# A nanobody at an acidic loop of a Plantibacter Ig domain protein

An aspartate in a long target loop was the most distinctive residue of this site, with an arginine, a tyrosine and an asparagine from the starting nanobody all converging on it. The target was a bacterial Ig domain-containing protein from Plantibacter, possibly a single domain of it. All structures and binding changes described here came from a computational model that assessed predicted interfaces, and none was measured.

Target sequence: MSDRTRPTWQYVGILLIVSSALVGCTGPDAPSPSPTTSTLAPGNESTAKGEDPTPIPPEAVLVFATVDADGAAVSASAYVAGVIENGGTCTFTFSAGDAVVTAEAEGLADRATTSCGTVQVPIDQFTSGPWSASVSYTSATISELVSASSPLEIP

Starting nanobody sequence: QVQLVESGGGLVQPGGSLRLSCAASGFNFIIVFMGWYRQAPGKQRELVARFFRGGRTTYADSVKGRFTISGDNAKNTVYLQMNSLKPEDTAVYYCNALVIDLDSDGDLAVYWGQGTQVTVSS

Co-folded model of the target and the binder:
Amino acid sequence: MSDRTRPTWQYVGILLIVSSALVGCTGPDAPSPSPTTSTLAPGNESTAKGEDPTPIPPEAVLVFATVDADGAAVSASAYVAGVIENGGTCTFTFSAGDAVVTAEAEGLADRATTSCGTVQVPIDQFTSGPWSASVSYTSATISELVSASSPLEIP
Amino acid sequence: QVQLVESGGGLVQPGGSLRLSCAASGFNFIIVFMGWYRQAPGKQRELVARFFRGGRTTYADSVKGRFTISGDNAKNTVYLQMNSLKPEDTAVYYCNALVIDLDSDGDLAVYWGQGTQVTVSS
Repeated sequence: MSDRTRPTWQYVGILLIVSSALVGCTGPDAPSPSPTTSTLAPGNESTAKGEDPTPIPPEAVLVFATVDADGAAVSASAYVAGVIENGGTCTFTFSAGDAVVTAEAEGLADRATTSCGTVQVPIDQFTSGPWSASVSYTSATISELVSASSPLEIP
Repeated sequence: QVQLVESGGGLVQPGGSLRLSCAASGFNFIIVFMGWYRQAPGKQRELVARFFRGGRTTYADSVKGRFTISGDNAKNTVYLQMNSLKPEDTAVYYCNALVIDLDSDGDLAVYWGQGTQVTVSS
């Protein structure tokens, strides 16, 4: 996926003199011609793909939780960023008031993340109305990570 | 491909305030966090603050109590409210984002904005 960088520069990154009334307040500032820059500097070009110099802290991310197209189940999928390992446990939690439904999956190392895969829970475990979905992750190295909640509507 | 669009930089007197914004757009991605880095002339780029999808925030020690990061996950947008600005805060401020690329089975990618100049005149 390294080909997805947009290093510059759909517009003339020409000098700021023309458009800059104040330092850095107009869209892109234009420092240098794009092809001779030794690194992709996000100083005056459009969005650039790169590296973050700070280590990525672990974070559980619920990708989706939705009722399947046939209406028979709820499917949910998640990843854990910042951790690449096998043997952890992903726990998907669905709640509405006092009602709670859970499903577990083993975390599996992937190229850049730990994958929780996709779980399915039969629709008959849910009452109609608004629910909330999240995922948590635990492992030998991670005591607990909990994702943001996402809304889930059960017809 | 994700694009980050920054705004809000400028010139301000010491003790003043500025608010930076950064919005992410694109297809088939999910943001893990968005954040702000800054780079003063002759210094290494340093982390200022991060906003995680779950609402958690982190700050560099030098800005705690003066800067507040917030976000709107539905808009893929992060904001940095900078209060009590000091000459030492003068830098180019860069937005970044760590995303999960859903087209690539969850590969991670970091994107950087173009930067916006913040100048605190002494």

Numbering runs sequentially along each chain and follows no antibody scheme. The aspartate was target D52, and its partners were binder R50, Y37 and N96. Further along, target E59 formed a salt bridge with binder R56, while hydrophobic residues of CDR1 and CDR3 covered target V61, V63, Y79 and A81. Each trial was made on the incumbent, the best design up to that point, and compared with it.

## The CDR loops from target D52 to V63

Trial 1 produced the G54S variant, which was predicted to bind the target better. Binder G54, in CDR2, had only grazed target E59 and A148. Serine hydrogen-bonded to E59 through both its backbone and its side chain, although framework L4 stopped packing against target T47. A small hydroxyl is a natural partner for a carboxylate, and the new bonds probably explained the gain. G54S was carried forward.

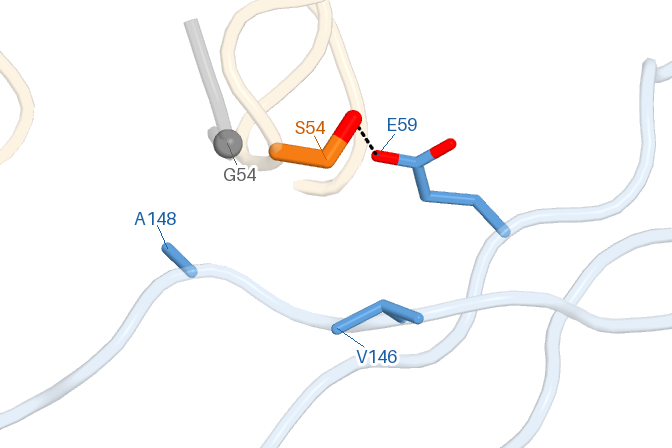
Binder G54S beside target E59, V146 and A148, with the old side chain in gray, the new one in orange and target residues in blue. Dashes in these pictures mark polar contacts in a single prediction; a bond that most other predictions lack is treated as absent in the text.

In trial 2, modeling suggested that with F33Y+G106T the binder lost affinity. In CDR1, F33 had lightly touched target D52 and P57, and tyrosine added a hydrogen bond to D52. In CDR3, threonine turned the faint contacts of G106 into packing against target Y79 and T113. Elsewhere, binder I30 lost its packing on target V61, and binder R50 traded its hydrogen bond to target T54 for packing. Those losses may have outweighed the additions, but neither substitution could be blamed alone. The incumbent stayed.

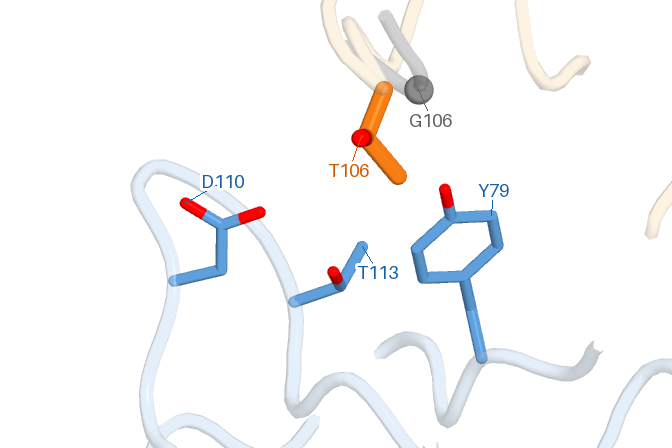
Binder G106T with target Y79, D110 and T113.

In trial 3, I30K+A109S was probably a weaker binder than the incumbent and was set aside. Binder I30 had packed against target V61 and V63. Lysine kept the V63 contact and hydrogen-bonded to that residue's backbone, but left V61. CDR3 position 109 only brushed target K49 as either alanine or serine. Framework Q114 also lost its backbone bond and packing with target S46, while binder L4 regained target T47. Uncovering a hydrophobic valine was a plausible cost, though the pair did not isolate it.

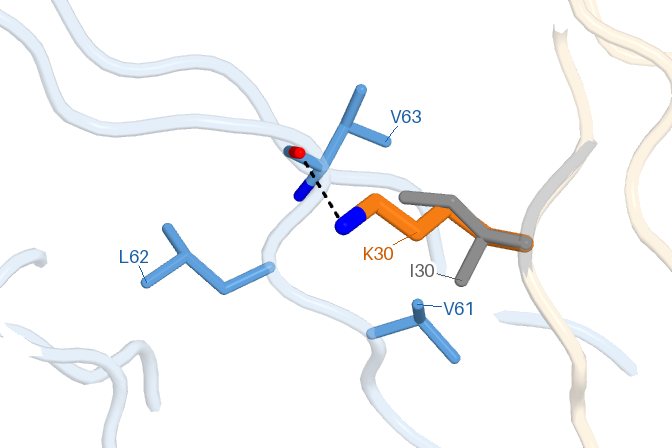
Binder I30K with target V61, L62 and V63.

Trial 4 looked at I31V+R53S, and the prediction was enhanced binding. Binder I31 in CDR1 had made no steady contact, and valine just reached target V61. In CDR2, R53 had only skimmed target E59, V61 and A148, forming no salt bridge despite its charge. Serine hydrogen-bonded to E59 through backbone and side chain, as its neighbor S54 did. The contacts pointed toward the serine as the source of the gain, but the substitutions were not tested separately. Both joined G54S in the incumbent.

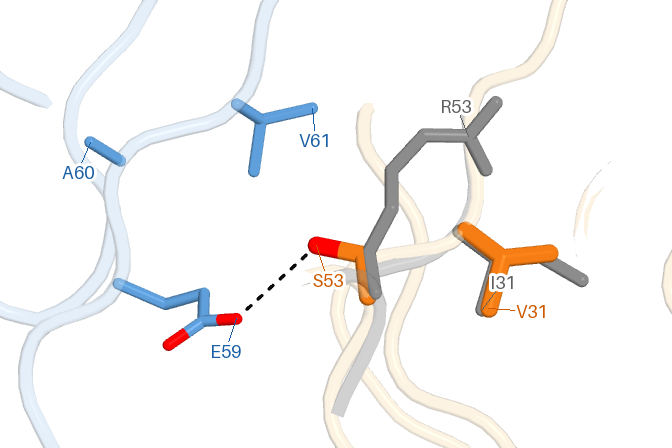
Binder R53S and I31V with target E59, A60 and V61.

## CDR2 and the target's carboxylates

Relative to the incumbent, R50F in trial 5 made the nanobody a far poorer predicted binder. R50, at the base of CDR2, had formed a salt bridge with target D52 and a hydrogen bond to target T54. Phenylalanine can supply neither, and the model found no convincing placement for the variant. This single substitution suggested that the arginine was an important anchor, and R50 was kept.

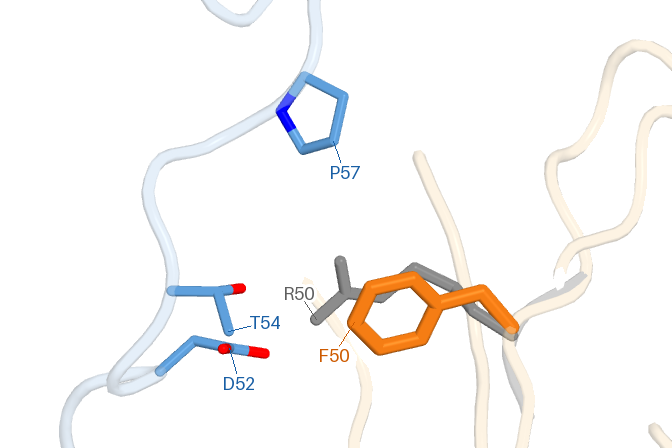
Binder R50F laid onto the earlier pose, with target D52, T54 and P57.

The S54H+L98I variant of trial 6 was predicted to bind far worse and was dropped. Binder S54 had bonded to target E59 and packed against S147, while L98 in CDR3 had rested on target I56. The variant docked differently, with H54 bonded to the backbone of target V100 and I98 against target E144. These contacts more likely reflected loss of the original site than discovery of a useful one. Histidine may have been too large for the CDR2 tip, although L98I could have contributed.

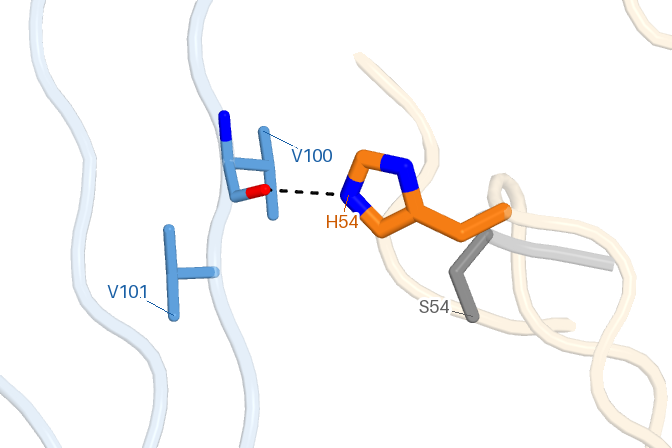
Binder S54H with target V100 and V101.

Modeling in trial 7 suggested that S53W cost the binder a large amount of affinity. The serine's bonds to target E59 disappeared, and tryptophan made only a glancing contact with target A148. The pose shifted, taking with it the backbone bond from binder S54 to E59 and the bond from binder R56 to the backbone of target P58. A bulky ring apparently disturbed the surrounding network as well as its own position. S53 remained.

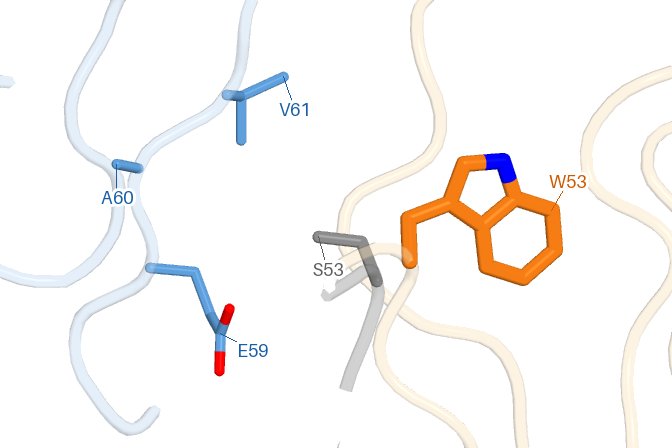
Binder S53W with target E59, A60 and V61.

## The CDR3 packing surface and the CDR2 turn

Compared with the incumbent, the L98A variant of trial 8 was probably about as good a binder. Alanine scarcely reached target I56, against which leucine had packed. In a shifted pose, binder F33 and L108 took up packing on I56, and binder W112 gained target G50. Binder R50 lost its bond to target T54, and CDR3 lost packing on target T113 and E51. Neighbors seemed able to cover for the missing leucine, but with no gain L98 was retained.

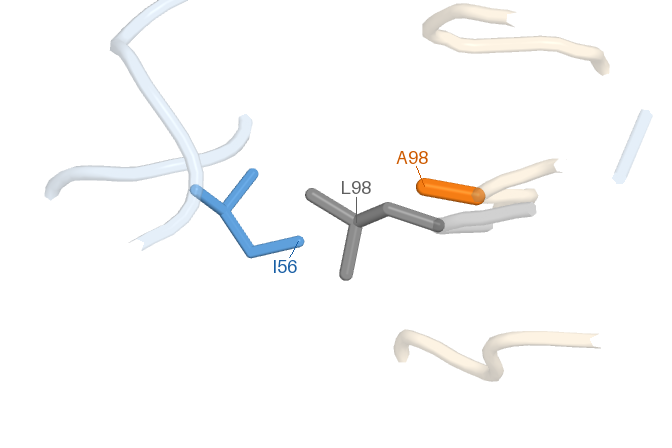
Binder L98A with target I56.

Trial 9 examined S53M+I100M, for which the prediction was sharply reduced binding. In CDR3, methionine packed against target V61 and Y79 just as I100 had. In CDR2, M53 gave up the bonds to target E59 and merely grazed A148. The pose shifted, binder S54 lost its backbone bond to E59, and binder V32 and L102 came away from target A81 and V63, respectively. The resemblance to S53W made position 53 the likelier cause, without clearing I100M. Neither was kept.

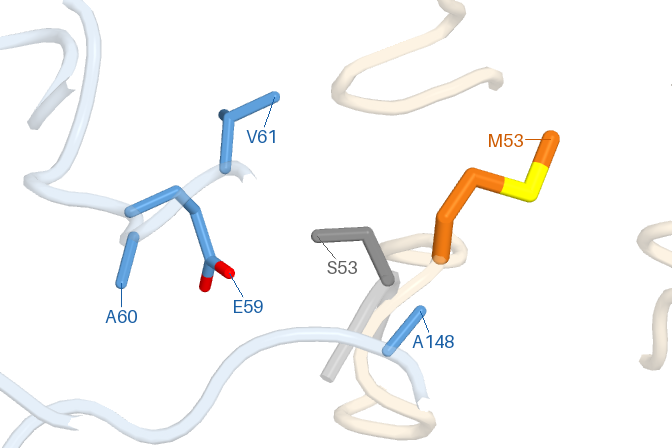
Binder S53M with target E59, A60, V61 and A148.

In trial 10, L108P made the nanobody a poorer predicted binder than the incumbent. This CDR3 leucine had spanned target A81, A112 and T113, and proline no longer reached A81. Binder I100 also lost target V61, and binder R50 its bond to target T54, among other small rearrangements. Proline is shorter and restricts the backbone, so it may have both reduced coverage and strained the loop. The leucine stayed.

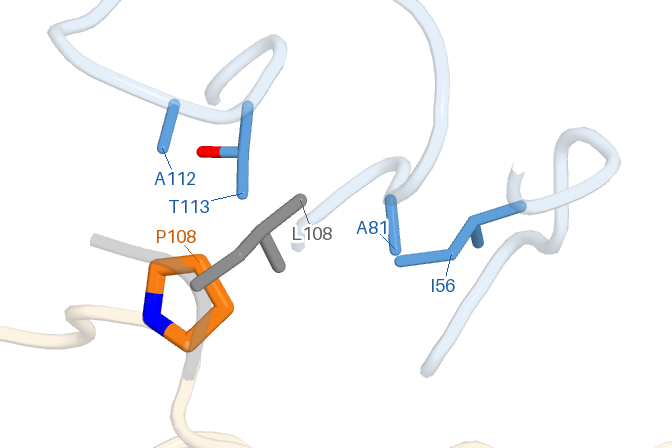
Binder L108P with target I56, A81, A112 and T113.

## The CDR2 tip and CDR1

Trial 11 gave the S54D variant, predicted to bind far worse and discarded. The serine had bonded to target E59 and packed against S147, whereas the aspartate variant could not be placed reliably. In the incumbent's arrangement, this substitution would replace a hydrogen-bond donor with a negative charge next to a glutamate. Repulsion was therefore a reasonable inference, though no dependable structure showed it.

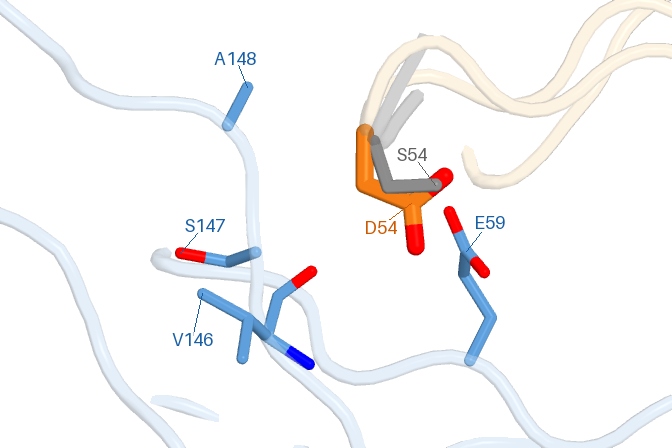
Binder S54D laid onto the earlier pose, with target E59, V146, S147 and A148.

For S54K+Y111M in trial 12, modeling indicated a large loss of affinity, and the incumbent stood. The binder moved to a different pose, where K54 bonded to the backbone of target V100 instead of engaging E59. In CDR3, Y111 had packed against target T47 and K49, but methionine made no lasting contact. The second substitution clouded the attribution. Still, histidine, aspartate and lysine had each appeared in much weaker predicted binders, suggesting that position 54 needed a small neutral residue more than a complementary charge.

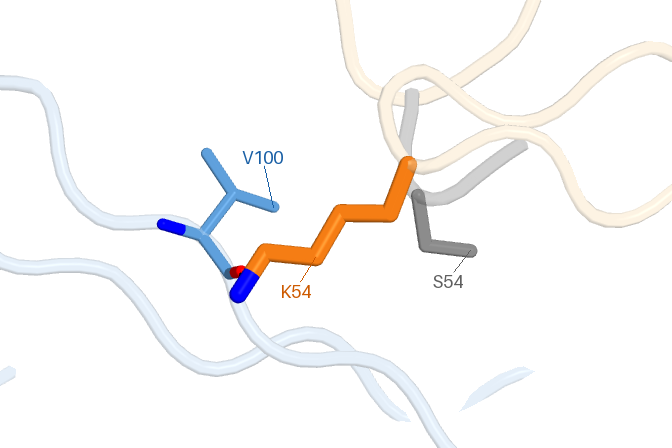
Binder S54K with target V100.

Against the incumbent, F29I+I30W in trial 13 was probably a much weaker binder and was not kept. Binder F29 had no steady target contact, while I30 had lain against target V61 and V63. No trustworthy pose emerged for the variant. Tryptophan might have crowded the valines, or replacing F29 might have altered the shape of CDR1, and the result could not distinguish these possibilities.

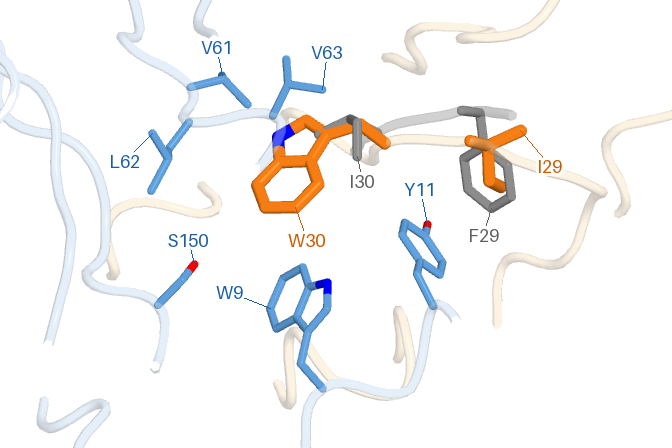
Binder I30W and F29I laid onto the earlier pose, with target residues including V61, L62 and V63.

Trial 14 tested N28G, with essentially no predicted effect on binding. Neither asparagine nor glycine at this CDR1 position made steady contact with the target, so removing the side chain had little to disturb. The incumbent was unchanged.

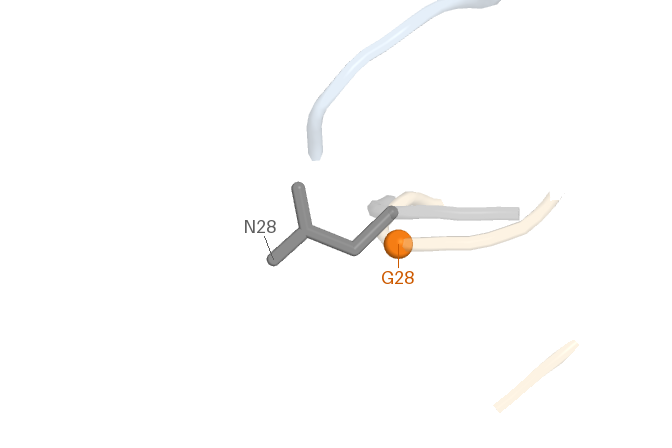
Binder N28G, with no target residue close enough to be drawn.

## Along the target's long loop and out to the rim

In trial 15, F52R+D107S made the nanobody a far poorer predicted binder than the incumbent. Binder F52 in CDR2 had packed against target P57 and E59, and binder D107 in CDR3 had formed a salt bridge with target R111. In a different pose, R52 paired with target E104 and S107 lightly touched target S149. Two established interactions had been removed together, so their separate worth remained unknown. Both original residues stayed.

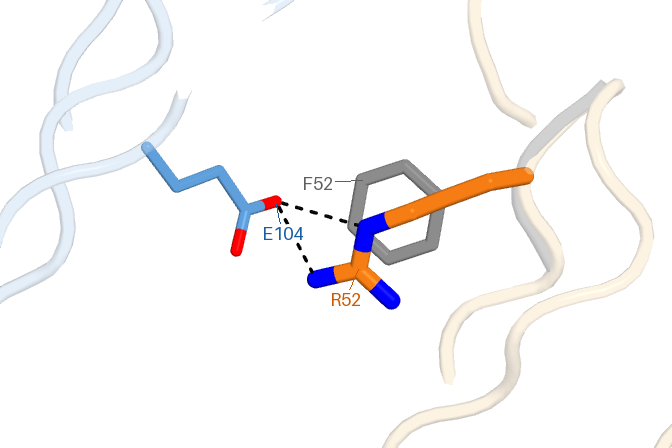
Binder F52R with target E104.

The V110D variant of trial 16 was predicted to bind far worse and was rejected. Binder V110 in CDR3 had made a backbone-to-backbone hydrogen bond with target G50 and packed along G50, E51 and D52. With aspartate, no pose could be assigned with confidence. Placing a carboxylate against two acidic residues, while removing hydrophobic packing, was the likely problem.

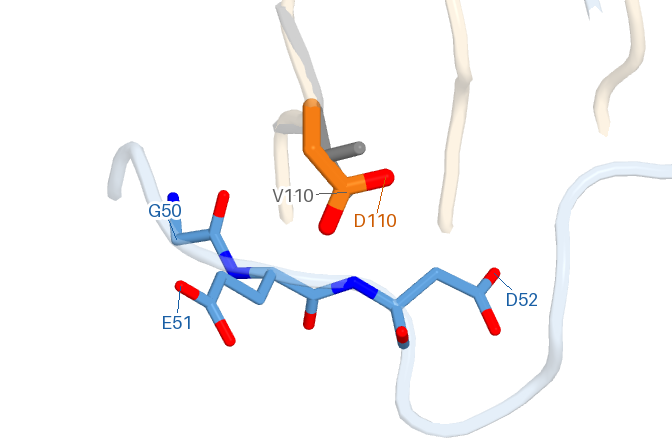
Binder V110D laid onto the earlier pose, with target G50, E51 and D52.

In trial 17, modeling suggested that with I30K+V110F the binder roughly retained its affinity. Binder K30 again left target V61 while packing on V63 and bonding to its backbone. F110 preserved the backbone bond to target G50 and packed against target E51, D52 and I56. The pose shifted, and target D52 lost its bond from binder N96 but gained packing from binder W112. Position 110 thus seemed to accommodate a larger nonpolar group, although a benefit from one substitution could have masked a cost from the other. Neither was carried forward.

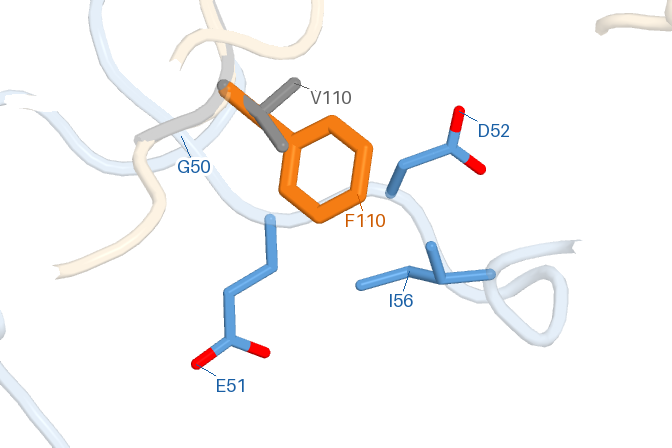
Binder V110F with target G50, E51, D52 and I56.

Measured only by prediction against the incumbent, the F27Y variant of trial 18 was probably an equally good binder. F27 in CDR1 had made a marginal contact with target I14, and tyrosine made no steady one in a shifted pose. So peripheral a contact apparently mattered little, and F27 was left in place.

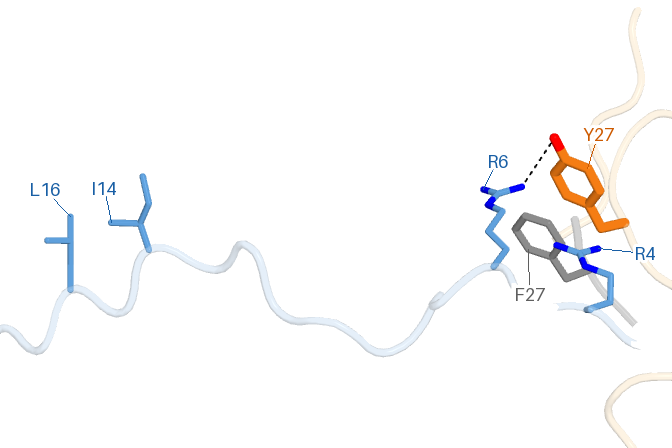
Binder F27Y with target R4, R6, I14 and L16.

## The whole interface

The best design overall was the incumbent from trial 4, carrying I31V+R53S+G54S. It was predicted to bind far better than the starting nanobody, and its interface was modeled with confidence.

Final nanobody sequence: QVQLVESGGGLVQPGGSLRLSCAASGFNFIVVFMGWYRQAPGKQRELVARFFSSGRTTYADSVKGRFTISGDNAKNTVYLQMNSLKPEDTAVYYCNALVIDLDSDGDLAVYWGQGTQVTVSS

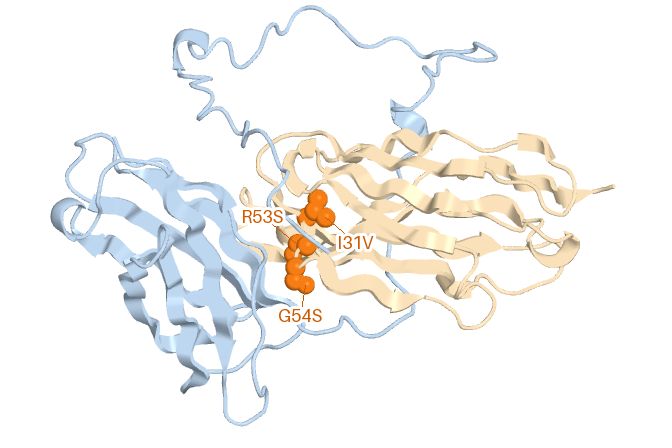
The final complex, with the target in pale blue, the binder in pale orange and the side chains that differ from the start as orange spheres.

The predictions favored a binder that satisfied two target carboxylates in different ways. Target D52 was best served by keeping the salt bridge from binder R50, supported by hydrogen bonds from Y37 and N96. Target E59 favored small hydroxyl side chains at binder positions 53 and 54, whose backbones also bonded to it, alongside the salt bridge from R56.

Around these anchors, the favored design kept aliphatic residues at binder positions 30, 32, 100, 102 and 108 over target V61, V63, Y79 and A81, and a nonpolar residue at 110. It also retained binder F52 against target P57, binder D107 paired with target R111, and backbone bonds from binder V110 and W112 to target G50 and A48, though these were not each tested alone. Binder positions 27, 28 and 98 tolerated the substitutions tried, without predicted benefit. The predictions argued against an aromatic in place of R50, bulky residues at 53 or 54, proline at 108, and acidic side chains at 54 or 110, where they would face the target's own negative charges.